The target was a bacterial FAS1-like dehydratase domain-containing protein, with the sequence: MTLAEQEQDIEDLKTRFLNREFEERKFEILPEETVEYAITCGETGARFTDPNHPDFQAPATYPSRLAGRATPEDFPDLGGMGMDAGKGVEPLAPIKPGQTLTGKSHLHDIYTKTGRSGRMIFLVTRMELFSEDGTHVANSDTRTVIREKIK

The starting binder was a nanobody, numbered sequentially here rather than by an antibody scheme: EVQLVESGGGVVQPGGSLRLSCAASGFTFSDNLMYWYRQAAGIERELIASISAPGITYYVDSVKGRFTISRDNSENTMYLQMNSLRAEDTGLYYCAKMDYDPDDNDKDDLEDLLVWGQGTLVTVSS

This is the structural model for those sequences.
Amino acid sequence: MTLAEQEQDIEDLKTRFLNREFEERKFEILPEETVEYAITCGETGARFTDPNHPDFQAPATYPSRLAGRATPEDFPDLGGMGMDAGKGVEPLAPIKPGQTLTGKSHLHDIYTKTGRSGRMIFLVTRMELFSEDGTHVANSDTRTVIREKIK
Amino acid sequence: EVQLVESGGGVVQPGGSLRLSCAASGFTFSDNLMYWYRQAAGIERELIASISAPGITYYVDSVKGRFTISRDNSENTMYLQMNSLRAEDTGLYYCAKMDYDPDDNDKDDLEDLLVWGQGTLVTVSS
């Protein structure tokens, strides 16, 4: 496969999949689970560990624990195993435990890097998280890397 | 600092078994997908198995049914149970994890994105 053909394949994937919502998922945010996460991460402040605190909330990075699909169901098999290349959370508003969040996932970015063993394809899936009142509380990004097999 | 230390390699006859361990430190082990690779003499390292944070496993065809990957998050340790060993399984076995920084442009191959242990040698000979 030539560089020009590789570049066209990626542009075709972007046209078909970028920014297309492919999953909506509900997550129940339990106070005991957010407290446990806080302790694991060393967040010992009362606002993360005491449900009676007036500003009780999940740690800002808690959405990293909320999992959905990494790719659209109809995303093509690129010939290699997808490997987890990291997670990132963009906090936008406090998350109050005791509610159900709605996660809406879309493929946010596709990019490549070509090396000695062929092309690596990077996929960034963004799950946008909304509180019950519709407030956008966080973006949770999952990066996957696929080493494309060359014929 | 991320550190991975393999152990459990040795010499075994064909059809035998070995259990490899990978002791991990310097990162939150329970949140990370972990890999086993192997390297025969004169050949590049090859992925043989992986296990995700919740325990979902993957195996390449050459080891499927013979090798079992597992993890103990309370001990920060990954394992590889190897049964029905064959001469072609001889090699240096590595555990690895992804340590990718999207701002680091010096890495240009998948193996350069991984942190590796020192390896443990498995020899299958009659």

The site on the target comprised strand residues M83, D84, A85, K113, T114, M120, F122, R143, V145 and R147, loop residues A67, M81, G115, R116 and S117, and the helical residue R65. All structures and outcomes described here were computed, and none was measured.

## Mutant 1: L114→V

The CDR3 replacement L114→V was predicted to bind worse than the starting design. Valine is shorter than leucine and branches closer to the backbone, but neither design could be placed reliably on the target, so no contact explained the loss.

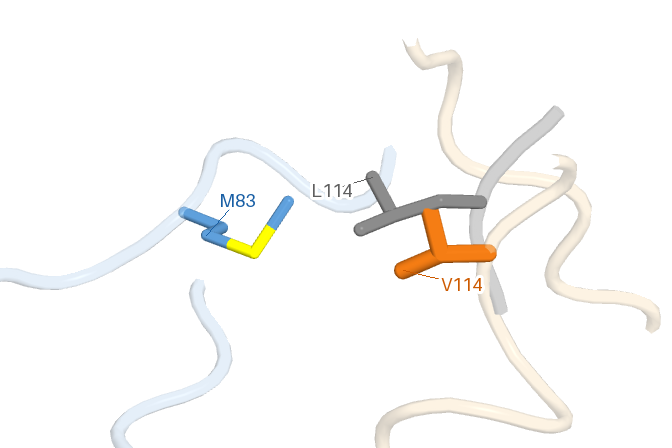
L114→V beside target M83, with the old side chain in gray, the new one in orange and the target in blue. Dashes in these pictures mark polar contacts in a single prediction; the text goes by what most predictions agree on, which may be fewer bonds.

## Mutant 2: Y58→K, K107→F, E111→D

Combining Y58→K in CDR2 with K107→F and E111→D in CDR3 left the modelled interaction about the same, and the start was retained. The mutant traded an aromatic ring for a charge, did the reverse elsewhere and shortened an acid. Its pose remained uncertain, and opposing effects could have cancelled.

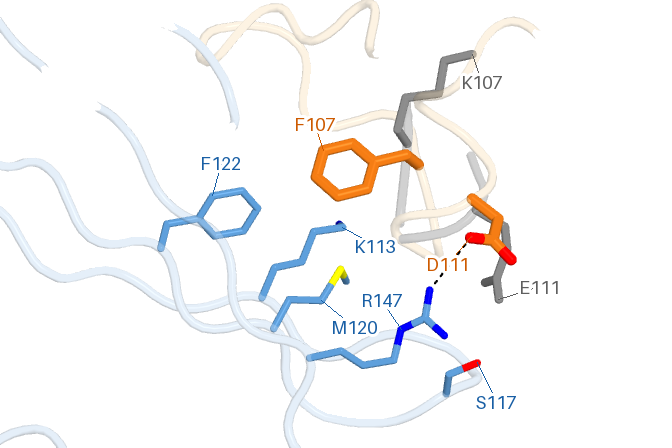
K107→F and E111→D with target K113, S117, M120, F122 and R147.

## Mutant 3: N105→R

With N105→R in CDR3, the design scored below the start. An added positive charge may suit this arginine-rich site poorly, although there was no dependable pose to support that inference.

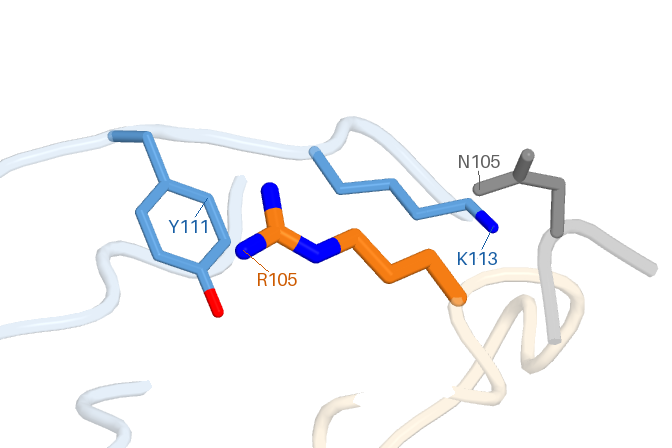
N105→R with target Y111 and K113.

## Mutant 4: L113→G

The modelled interaction got weaker with L113→G in CDR3. Glycine removes a hydrophobic side chain and loosens the backbone, but the binding geometry was too uncertain to show whether either mattered.

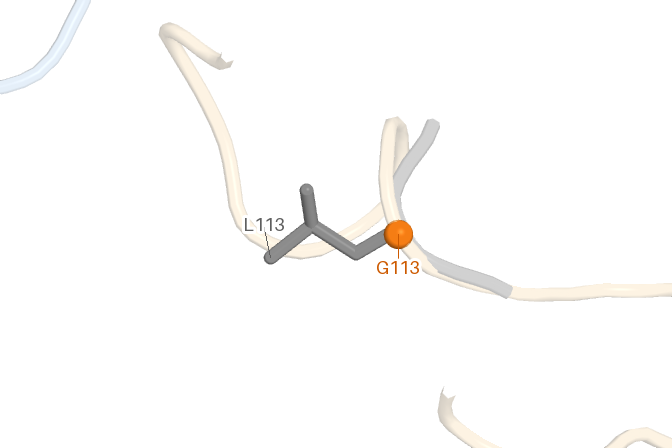
L113→G, with the old binder laid onto the new pose and no target residue near enough to draw.

## Mutant 5: K107→S, L110→E

The CDR3 pair K107→S and L110→E was predicted to bind worse than the start. Making the loop more negative was thus not enough to help at this basic site. Neither replacement was isolated, and no contacts could be trusted.

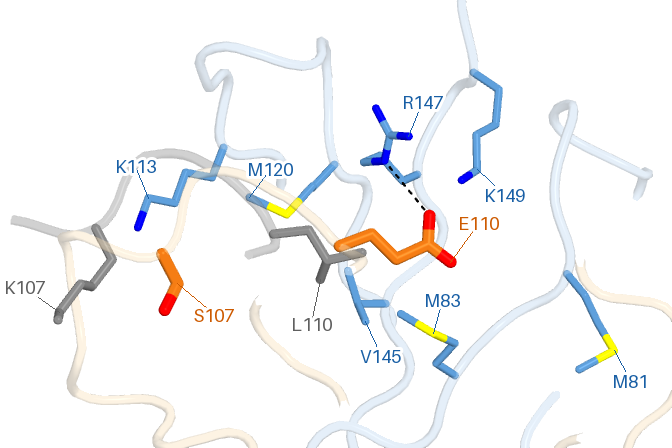
K107→S and L110→E with target M81, M83, K113, M120, V145, R147 and K149.

## Mutant 6: K107→W

On its own, K107→W scored about level with the start and was not kept. Exchanging this CDR3 charge for a large aromatic ring still left the nanobody without a settled placement.

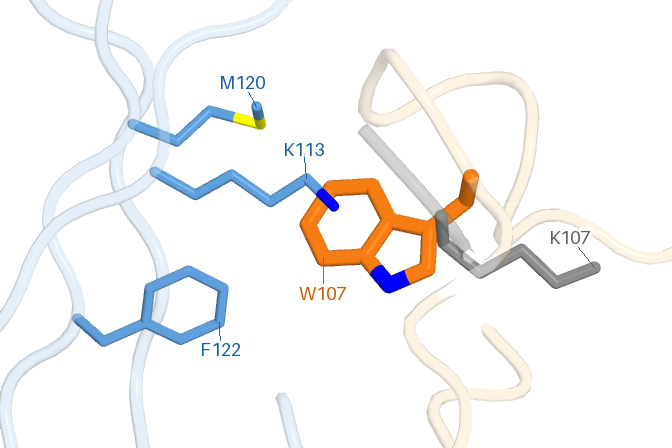
K107→W with target K113, M120 and F122.

## Mutant 7: M98→L

The conservative CDR3 replacement M98→L weakened the modelled interaction. Branched leucine may fit less readily than flexible methionine, though the unresolved poses offered no evidence of this.

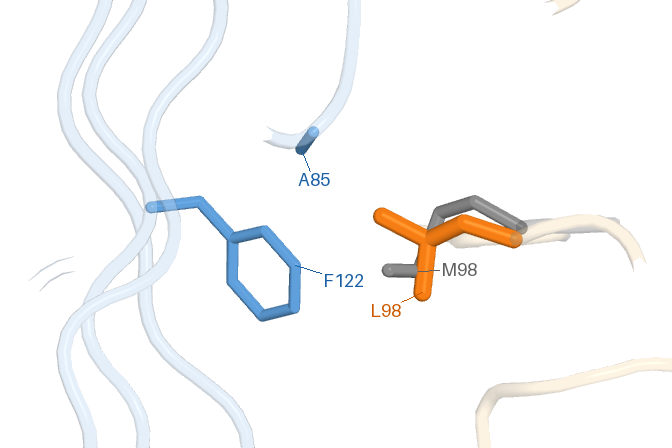
M98→L with target A85 and F122, the old binder laid onto the new pose.

## Mutant 8: D109→Y

D109→Y, also in CDR3, scored below the start, which remained the best design so far. Losing an acid could be costly against a basic surface, but no specific partner could be assigned in either design.

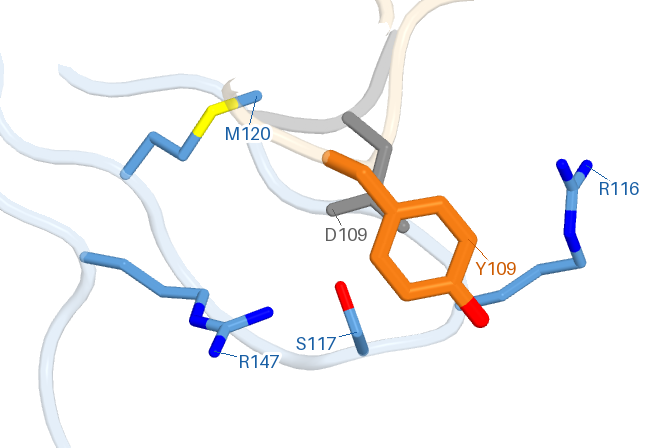
D109→Y with target R116, S117, M120 and R147.

## Mutant 9: P54→D, Y58→N

The CDR2 mutant carrying P54→D and Y58→N was predicted to bind better and became the best design so far. The nanobody now adopted a well-defined pose, in which N58 lay against target M81 while D54 made no persistent contact with the target. The smaller amide may have fitted beside the methionine more easily than tyrosine, or removing proline may have let CDR2 adjust. The two contributions could not be separated.

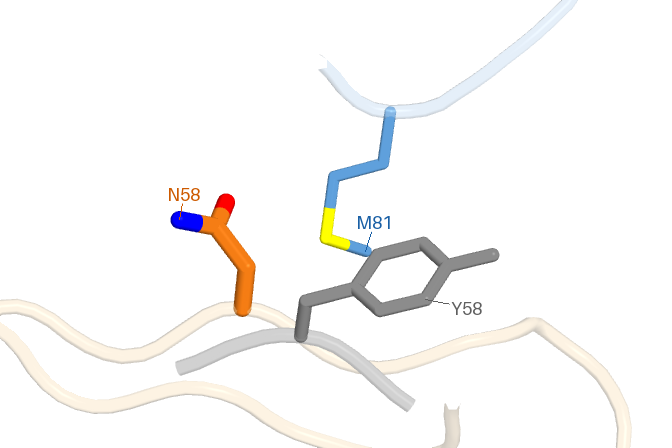
Y58→N with target M81.

## Mutant 10: D31→Y, D109→L

Adding D31→Y in CDR1 and D109→L in CDR3 to mutant 9 made the modelled interaction far weaker, and the defined pose disappeared. D31 had lacked a steady partner, whereas D109 had rested against target R116, formed a salt bridge with it and hydrogen-bonded to the backbone of target S117. Leucine can make neither polar interaction, which suggested, without proving, that position 109 was responsible.

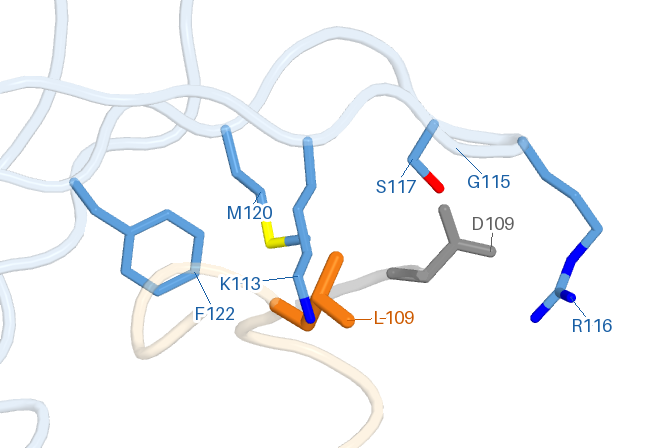
D109→L laid onto the earlier design's pose, with target K113, G115, R116, S117, M120 and F122.

## Mutant 11: K107→Y

The single CDR3 replacement K107→Y scored far above mutant 9 and was carried forward. The lysine had only grazed target K113, a like charge, whereas tyrosine packed against both K113 and M120. Binder D108 gained packing and a backbone-to-backbone hydrogen bond with target R116, and binder Y35 gained a hydrogen bond to target D84. Meanwhile, binder E44 lost its salt bridge to target R147, and binder Y100 and P102 lost contact with target R143.

A ring plausibly suited the long aliphatic portions of the target's lysine and methionine. However, phenylalanine in mutant 2 and tryptophan in mutant 6 had brought no evident gain, so the benefit may have required tyrosine specifically or the altered CDR2.

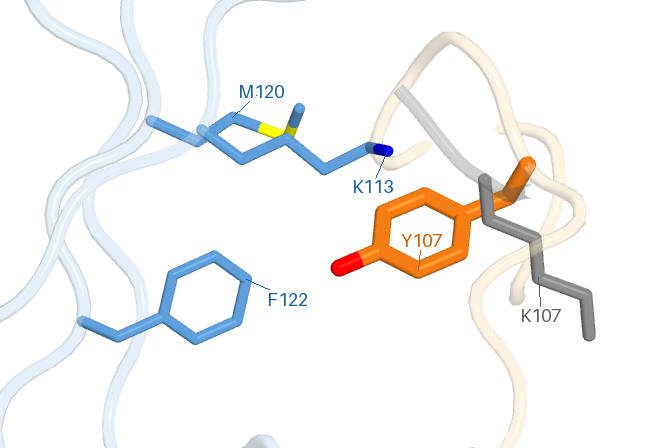
K107→Y with target K113, M120 and F122.

## Mutant 12: D31→W, S50→V, Y107→E

With D31→W, S50→V and Y107→E, one in each CDR, the design was predicted to bind far worse than mutant 11 and could no longer be placed reliably. In mutant 11, D31 had formed a salt bridge with target R65, S50 had brushed target M81, and Y107 had lain against target K113 and M120. Removal of the ring and the salt bridge seemed the likeliest causes, in unknown proportions.

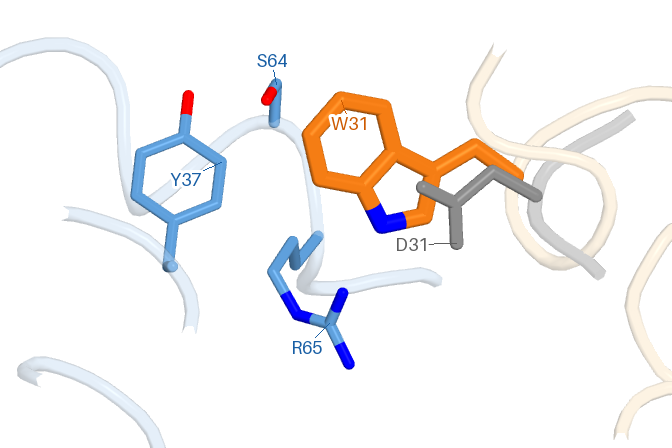
D31→W with target Y37, S64 and R65.

## Mutant 13: L33→S, Y100→F, L110→V

The modelled interaction got stronger when L33→S in CDR1 and Y100→F and L110→V in CDR3 were added to mutant 11, giving a new best design so far. S33 kept the leucine's contact with target D84 and added a hydrogen bond, as befits a hydroxyl beside a carboxylate. Y100 had packed only against target A85, while F100 also reached F122 and R143. V110 retained target M120 and V145 but exchanged R147 for the nonpolar M83.

Elsewhere, binder P102, Y107 and D108 gained packing against target R143, F122 and G115, respectively, and binder Y35 lost its hydrogen bond to the D84 side chain. No single replacement could be credited.

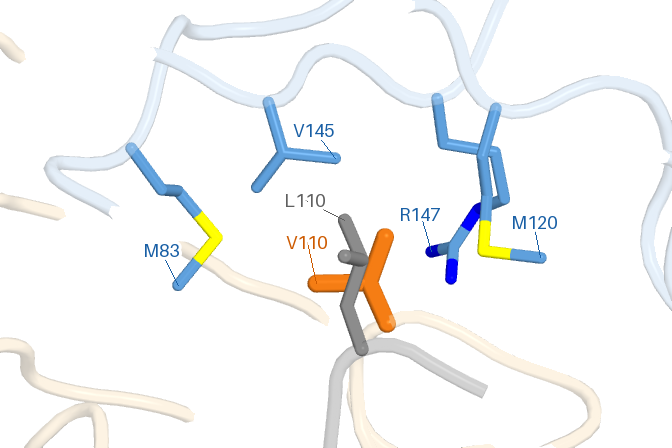
L110→V with target M83, M120, V145 and R147.

## Mutant 14: I56→R, N105→D, V110→P

Together, I56→R in CDR2 and N105→D and V110→P in CDR3 scored below mutant 13. R56 just reached target G68, where isoleucine had had no stable contact, and D105 preserved the backbone hydrogen bond to target K113. P110 kept target M120 and V145 but touched R147 instead of M83.

Binder D109 gained a hydrogen bond to the backbone of target S117 but lost its salt bridge to R147, while F100 and P102 parted from target F122 and R143, respectively. Proline may have distorted CDR3, although it was not tested alone.

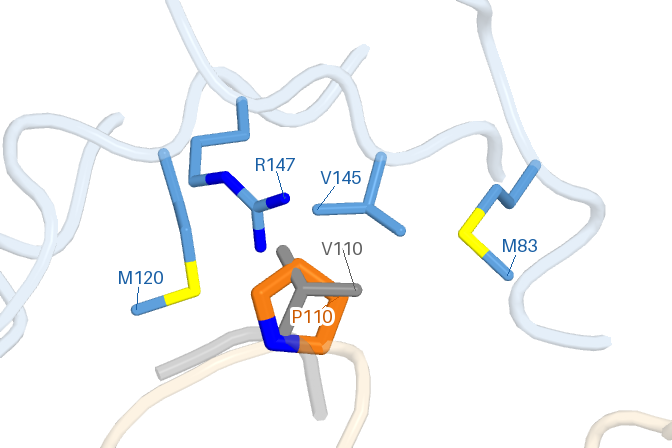
V110→P with target M83, M120, V145 and R147.

## Mutant 15: F100→D

F100→D in CDR3 was predicted to bind worse than mutant 13. The ring had contacted target A85, F122 and R143, whereas aspartate found no lasting partner. Binder M98 also lost target M83 and D84, and P102 lost R143. New hydrogen bonds from binder D109 to the backbone of target R116 and S117 apparently did not make up for the missing packing.

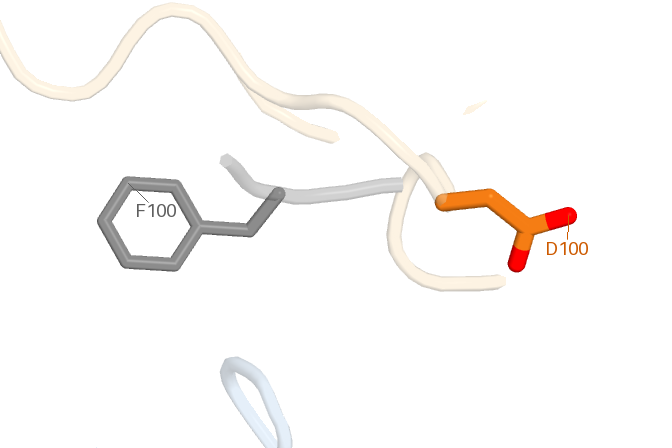
F100→D, with the old binder laid onto the new pose and no target residue close enough to show.

## Mutant 16: N105→Q, L114→W

The CDR3 replacements N105→Q and L114→W made the modelled interaction far weaker than that of mutant 13. Their own contacts did not explain this, since Q105 kept the backbone hydrogen bond to target K113 and W114 still touched target M83. However, binder N58 lost target M81, and D108 lost its packing against target G115 and a hydrogen bond to the R116 backbone. The extra bulk may have shifted the nanobody.

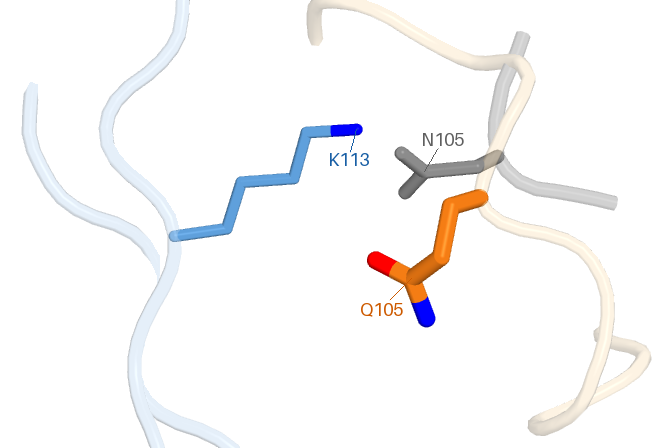
N105→Q with target K113.

## Mutant 17: N58→D

N58→D in CDR2 scored about the same as mutant 13 and was not adopted. Aspartate lay against target M81 as asparagine had, and binder Y37 gained contact with target M83. The position appeared to tolerate a negative charge in a side chain of similar size.

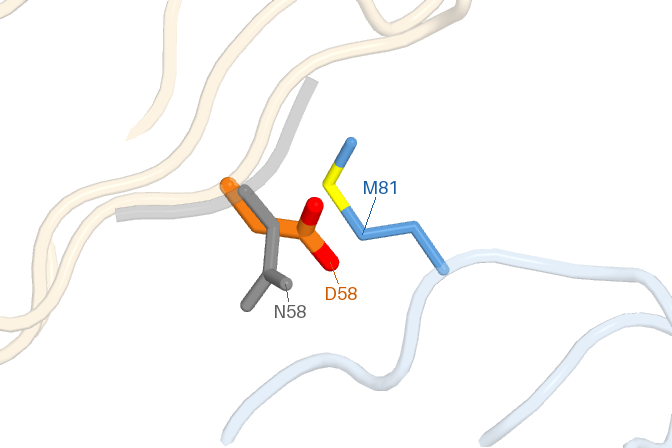
N58→D with target M81.

## The final design and its interface

Mutant 13 was the best design overall and was predicted to bind far better than the start, with a confidently modelled interface. It carried L33→S, P54→D, Y58→N, Y100→F, K107→Y and L110→V.

Its sequence was: EVQLVESGGGVVQPGGSLRLSCAASGFTFSDNSMYWYRQAAGIERELIASISADGITNYVDSVKGRFTISRDNSENTMYLQMNSLRAEDTGLYYCAKMDFDPDDNDYDDVEDLLVWGQGTLVTVSS

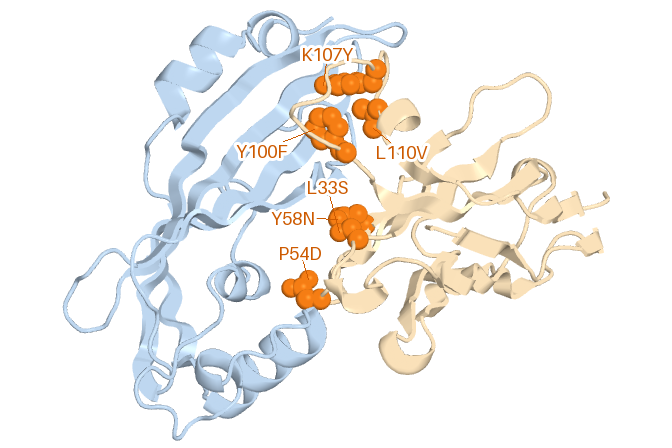
The whole final complex, with the target in pale blue, the binder in pale orange and side chains that differ from the start as orange spheres.

The predictions favored an interface carried mainly by CDR3, with aromatic and hydrophobic side chains covering the target's strands. Tyrosine at binder position 107 lay against target K113, M120 and F122, and phenylalanine at 100 against A85, F122 and R143. Binder M98, V110 and L114 gathered around target M83. Acidic residues complemented this packing: binder D108, D109 and D112 paired with target R116, D109 and E111 with R147, and D31 with R65. Small polar residues suited CDR1 and CDR2, with serine at 33 beside target D84 and asparagine or aspartate at 58 beside target M81.

The predictions disfavored an acid in place of the ring at 100, as well as combinations that put an acid at 107 or 110, proline at 110, or extra bulk at 105 and 114. They also argued against removing the acid at 109 and, in the starting design, against leucine at 98, arginine at 105 or smaller side chains at 113 and 114. Overall, they favored acids facing target R65, R116 and R147, with nonpolar packing preserved over M83, A85, M120, F122 and V145.